Side-chain changes in a nanobody directed at a DUF6922 protein

The target is a DUF6922 domain-containing protein from a Rikenellaceae bacterium, and the sequence used may be one domain of it.

Target sequence: MQNKNDINLFSDYLFWDVRKGSIDLDTNESYVIQRVLEFGQINDWNQLVSRYGLERIVRVAQKLRTLDPKALSFISCISSTPKITFRCFTSKPSVQTL

The site is mostly helical. It comprises V36 to F39, I42, W45, N46, V49 and L54, together with K70, A71, S73, F74 and C77 to S79, while G40, Q41 and S80 lie in loops. The binder is a 121-residue nanobody, numbered sequentially along its chain, as is the target.

Starting design: QVQLQESGGGLEQPGGSLRLSCATSGVNDNILLLGWYRQAPGKQRELVATFVNEDIKNYADFVEGRFTISRDNAKNTVYLQMNGLRPEDTAVYYCHAIEVPGRIFDFDQYWGQGTQVTVSS

A model of the two together, with the target as the first chain:
Amino acid sequence: MQNKNDINLFSDYLFWDVRKGSIDLDTNESYVIQRVLEFGQINDWNQLVSRYGLERIVRVAQKLRTLDPKALSFISCISSTPKITFRCFTSKPSVQTL
Amino acid sequence: QVQLQESGGGLEQPGGSLRLSCATSGVNDNILLLGWYRQAPGKQRELVATFVNEDIKNYADFVEGRFTISRDNAKNTVYLQMNGLRPEDTAVYYCHAIEVPGRIFDFDQYWGQGTQVTVSS
């Protein structure tokens, strides 16, 4: 399909630390998902959902050891998935509320 | 200064229907209407039906088949068509929107005042 490795649909600035052409959307999904959640704009979010679907994005995000608290709030909010289910949240000293 | 206006709640019999509407006032081009949550007495607020983006919808498991979310982007309005109502659907239904002025993680959230849906036999 046209969009298998369509990394160019994402904003260039997201991938400042690697060559954009070396990114494989299938094998590097955790990297791409985290970058969009932490630095992406609405168009990058739309591309992320189109490529992976919400369910897969959530499953990957739940396994991330670290995620910016604001990015966690976004994915938790838009997917209605409790923050307690995310590894990055439960690895903190305390859980305030669900 | 964004405000959300819900309407369409009320009293219905089991098996009945209601159509909820939520319109945004004070809008700008950065407002995304996400949809509907509900809160029953003694329970936490829970997702009912939302848009993930402009095209993709997300429904809670308990809804599947009975409720339909839709939107009119020209009017900045989101609708929830509720069919096959059950007593356990009794709750205050809240409209939810986000504003994304730049990066998605810098979003702001907005909630309506809520509209009561009561389903009683």

In this design, CDR1 meets target I42 and I78, CDR2 meets W45, V49 and L54, and CDR3 reaches from the region around G40 across to K70, F74 and C77. Each round makes a change to the parent, the best design so far. All structures and effects on binding described here come from computation, not experiment.

1. F107L, in CDR3, is predicted to destabilize the complex severely. Binder F107 lies against target S73, F74 and C77, whereas the leucine variant cannot be placed on the target with confidence. A broad aromatic ring may suit this helical face better than a smaller, branched side chain, though there are no reliable new contacts to confirm it.

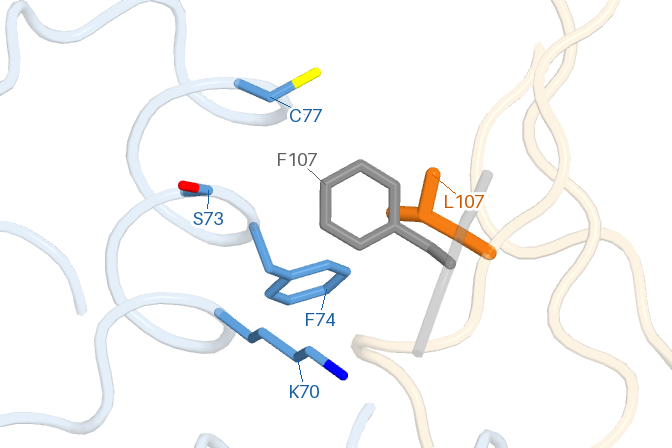
F107L beside target K70, S73, F74 and C77, with the old side chain in gray, the new one in orange and target residues in blue. Only one of the repeated predictions is pictured each time, with dashes for its possible hydrogen bonds; some don't hold up in repeat predictions, and the text doesn't count them.

2. D106T, also in CDR3, is expected to hurt. The aspartate forms a salt bridge with target K70, while the short, neutral threonine makes no lasting contact. Binder R103 picks up target Y13, but F105 loses D68 and A71. The missing charge pair is the likeliest cause.

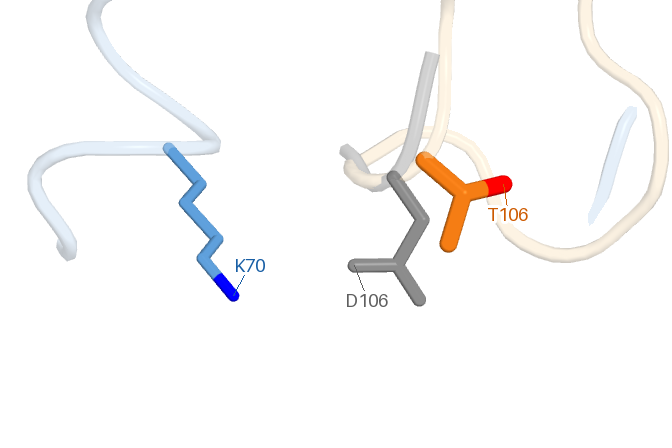
D106T and target K70.

3. E54L, in CDR2, gives a predicted gain and becomes the parent. Neither glutamate nor leucine at binder position 54 touches the target steadily, so the contacts offer no direct explanation. Elsewhere, binder L32 gains target W45 and F74, L33 replaces L34 against I78, and V52 loses its contact and backbone hydrogen bond with W45. The benefit may come indirectly, from a different seating of the loops.

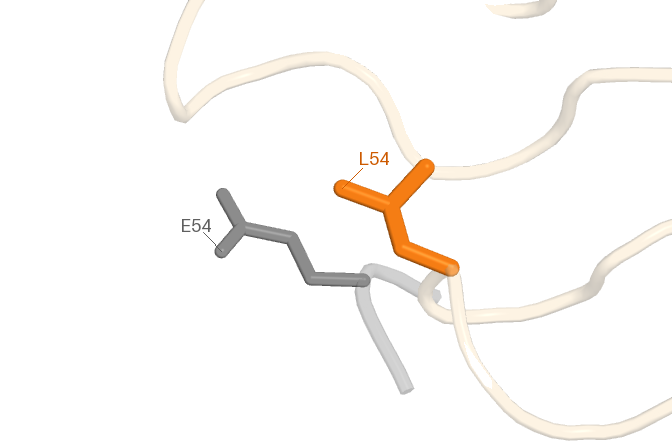
E54L, with no target residue near enough to be drawn.

4. V52F is expected to hurt binding. In the parent, this CDR2 valine rests against target L54 and I78; phenylalanine keeps L54 but exchanges I78 for V49. Both side chains are hydrophobic, which suggests that the larger ring has a less suitable shape for this patch.

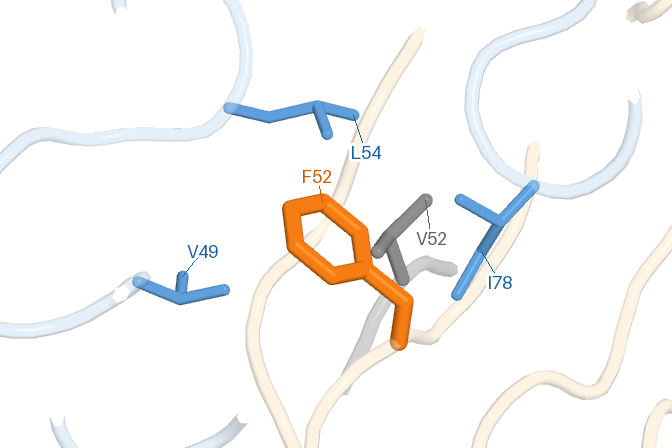
V52F among target V49, L54 and I78.

5. F105A, in CDR3, is predicted to stabilize the complex and is carried forward with E54L. Phenylalanine contacts target E38 and K70, and alanine only K70. The salt bridge from binder D106 to K70, absent in the parent, returns. A bulky nonpolar ring may be poorly suited to these charged neighbours, and removing it may let the charge pair form more easily.

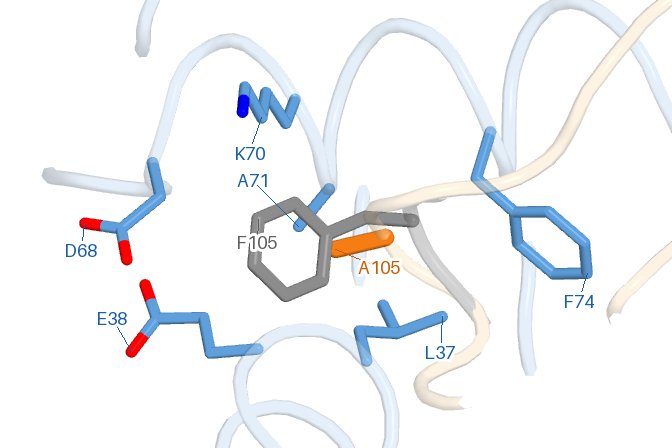
F105A with target L37, E38, D68, K70, A71 and F74.

6. I98V leaves predicted binding about the same, and the parent is retained. The CDR3 isoleucine touches target C77 and I78, while valine, a carbon smaller, reaches only I78. Binder Q109 gains contact with C77, which may make up for the shorter side chain.

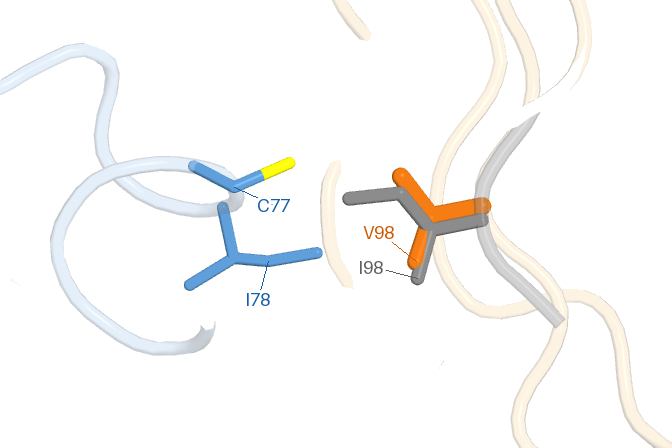
I98V next to target C77 and I78.

7. I104N brings a large predicted loss. This CDR3 isoleucine nestles among target V36, L37, G40, Q41, W45 and F74, with a hydrogen bond between its backbone and that of G40. Asparagine gives all this up for a backbone hydrogen bond to K70, and the binder shifts on the target. Binder N30 and V52 gain hydrogen bonds, but L32 leaves W45 and F74. The largely hydrophobic pocket appears to need a nonpolar occupant to hold the binder in place.

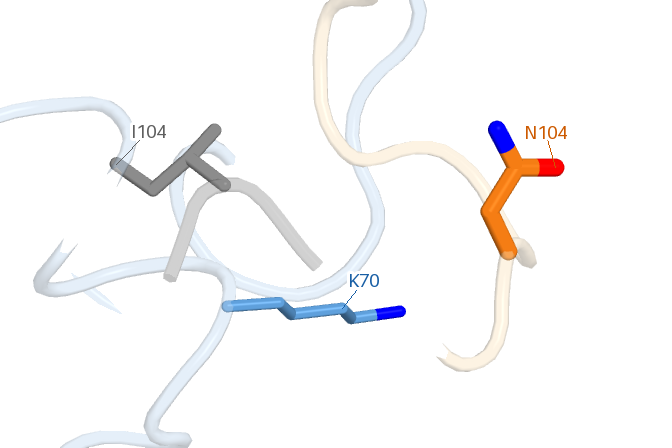
I104N and target K70, with the old binder superimposed on the new pose.

8. V100N is expected to hurt greatly. The CDR3 valine sits against target I42, which asparagine only grazes. The two residues are of similar size, so the probable fault is a polar amide facing a hydrocarbon side chain that offers it no hydrogen bond.

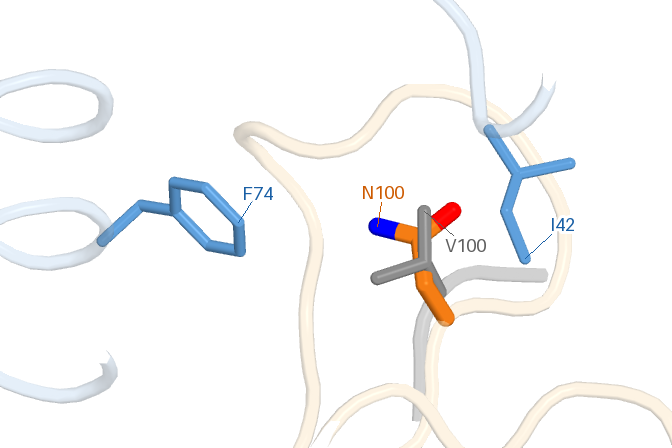
V100N near target I42 and F74.

9. V100L is predicted to destabilize the complex. Leucine preserves both the nonpolar character and the contact with target I42, so the contacts alone do not explain the loss. It costs less than asparagine did, suggesting that the position needs hydrophobicity first and valine's compact shape as well.

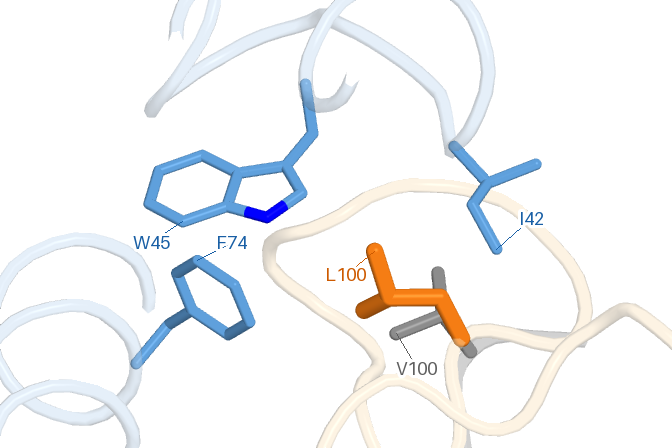
V100L with target I42, W45 and F74.

10. L33D, in CDR1, produces a predicted loss. Aspartate still reaches target I78, as leucine does, but it sets a charge against a nonpolar surface, where shedding water is probably costly. A hydrogen bond from binder framework residue Y37 to target S80 also disappears.

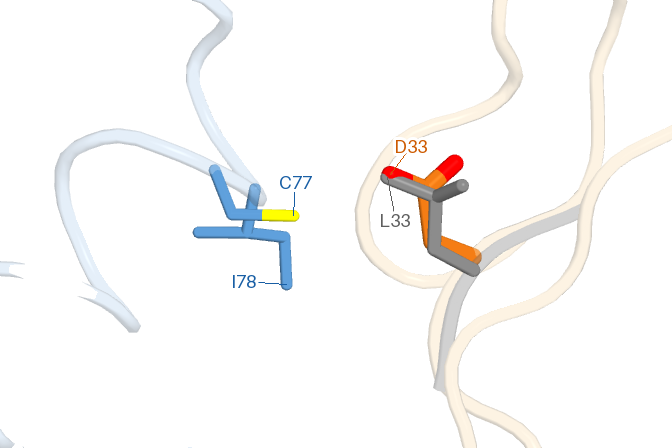
L33D beside target C77 and I78.

11. R103N makes no appreciable difference to predicted binding, and arginine stays. In the parent, this CDR3 residue only brushes target F39, G40 and Q41. Asparagine does the same and also lightly touches Y13. Such marginal contacts suggest that arginine's length and charge are not essential in this parent.

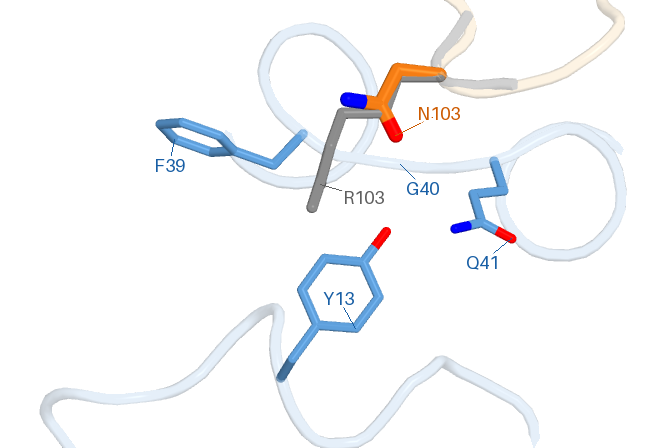
R103N near target Y13, F39, G40 and Q41.

12. L32Q is expected to hurt. The CDR1 leucine spans target I42, W45, F74 and I78, of which glutamine retains I42 and W45. Binder N30 gains I42, V100 gains F74 and G102 forms a backbone hydrogen bond with I42, while I104 loses L37. These adjustments apparently fail to compensate for a polar group on so hydrophobic a surface.

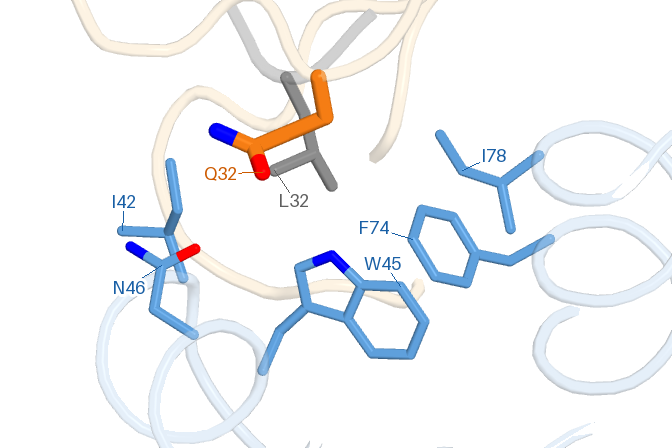
L32Q among target I42, W45, N46, F74 and I78.

13. N58K, in CDR2, is expected to help, and it joins E54L and F105A in the parent. Asparagine skims target S79 and S80, and lysine skims target L54 and S79, so no strong direct interaction accounts for the gain. Binder V52 recovers its contact and backbone hydrogen bond with W45, and I31 meets I42, while L32 withdraws from I42, W45 and F74. This reverses part of the rearrangement in round 3, so neither arrangement can be called better in itself.

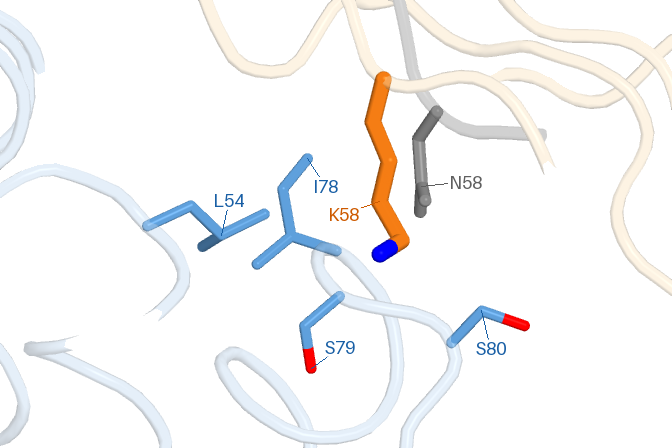
N58K with target L54, I78, S79 and S80.

14. F107L, made on the new parent, is again a predicted loss, though smaller than in round 1. Leucine keeps target F74 but no longer covers S73 or C77. Binder I98 also loses C77 and I78, and I31 loses I42, despite new contacts from L32, L34 and K58. Both rounds fit the view that the full phenyl ring is needed to cover this helix.

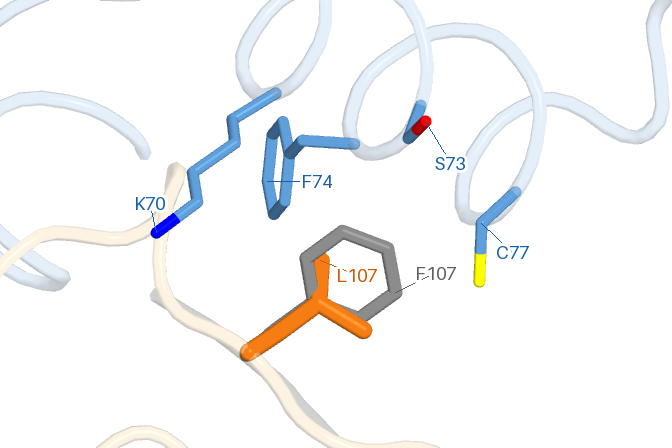
F107L against target K70, S73, F74 and C77.

15. R103Q is predicted to destabilize the complex. Where arginine lightly touches target F39, G40 and Q41, glutamine settles against F39 and forms a hydrogen bond to its backbone. Binder I104 gains contact with G40, while I31 loses I42. The contacts do not readily explain the result, particularly as asparagine was tolerated in an earlier parent, but they show that an added hydrogen bond need not improve a design.

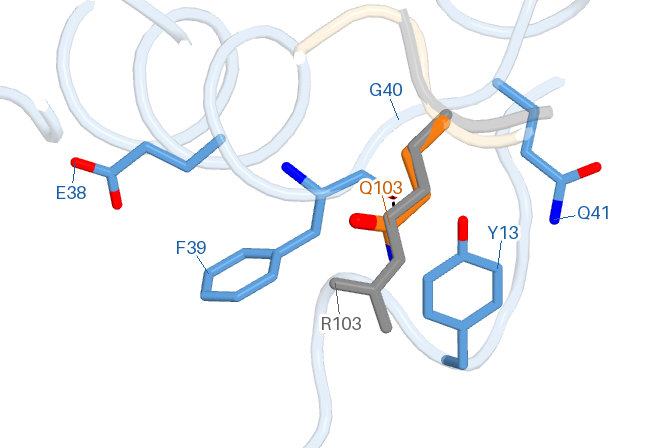
R103Q with target Y13, E38, F39, G40 and Q41.

16. I98V, on the current parent, is expected to hurt. Isoleucine contacts target C77 and I78, whereas valine now only grazes C77. Binder L32 returns to I42, W45 and F74, but I31 leaves I42 and V52 loses its hold on W45. The same change was neutral in round 6, before N58K, so the value of the extra carbon seems to depend on how the rest of the binder sits.

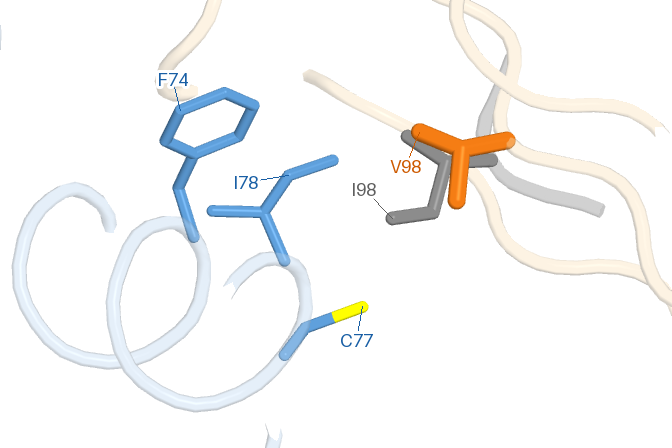
I98V near target F74, C77 and I78.

17. A105F, which restores the starting residue, gives a large predicted loss. Alanine touches only target K70, and phenylalanine adds E38. Binder L32, K58 and I104 gain contacts, while I31 loses I42 and V52 no longer rests against W45. The D106 salt bridge is not lost here, so it cannot be the whole explanation for round 5. A poor fit of the ring beside E38 and K70 is consistent with both rounds.

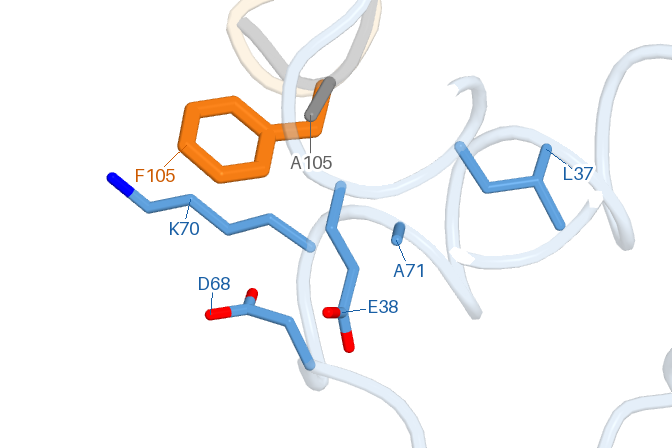
A105F with target L37, E38, D68, K70 and A71.

The best design overall is E54L+N58K+F105A. It is predicted to bind far better than the starting design, and its interface is modelled with confidence.

Final design: QVQLQESGGGLEQPGGSLRLSCATSGVNDNILLLGWYRQAPGKQRELVATFVNLDIKKYADFVEGRFTISRDNAKNTVYLQMNGLRPEDTAVYYCHAIEVPGRIADFDQYWGQGTQVTVSS

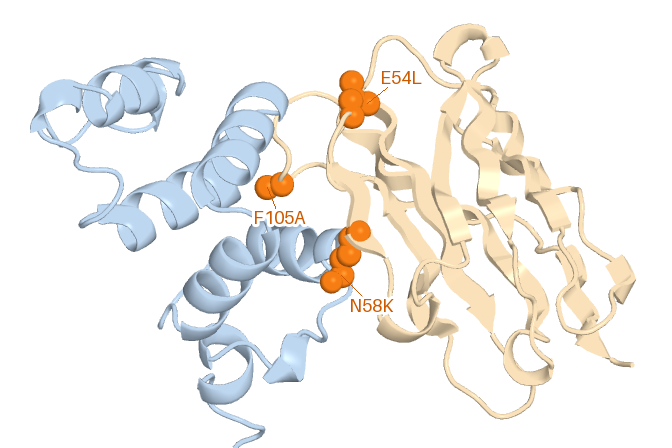
The final complex, with the target in pale blue, the binder in pale orange and the side chains that differ from the start as orange spheres.

Against this target, the predictions favor a closely fitted hydrophobic interface carried mainly by CDR3. Binder I104 fills the pocket formed by target V36, Q41, I42, W45 and F74, and its backbone bonds to G40. Position 107 needs an aromatic ring over S73, F74 and C77, position 100 a compact valine against I42, and position 98 does best with isoleucine beside C77 and I78. At the charged edge, the preferred combination is an acidic residue at 106 to pair with target K70 and a small one at 105.

In the other loops, the predictions favor leucine at binder positions 32 and 33, near the hydrophobic surface that includes target I78, and valine at 52 against target W45, V49 and L54. Leucine at binder position 54 and lysine at 58 are also favored, although their effects appear indirect, and neither replacement of R103 offers an advantage. The changes to avoid are polar or charged groups on the hydrophobic surface, added bulk at 52, 100 or 105, and removal of the ring at 107 or the charge at 106.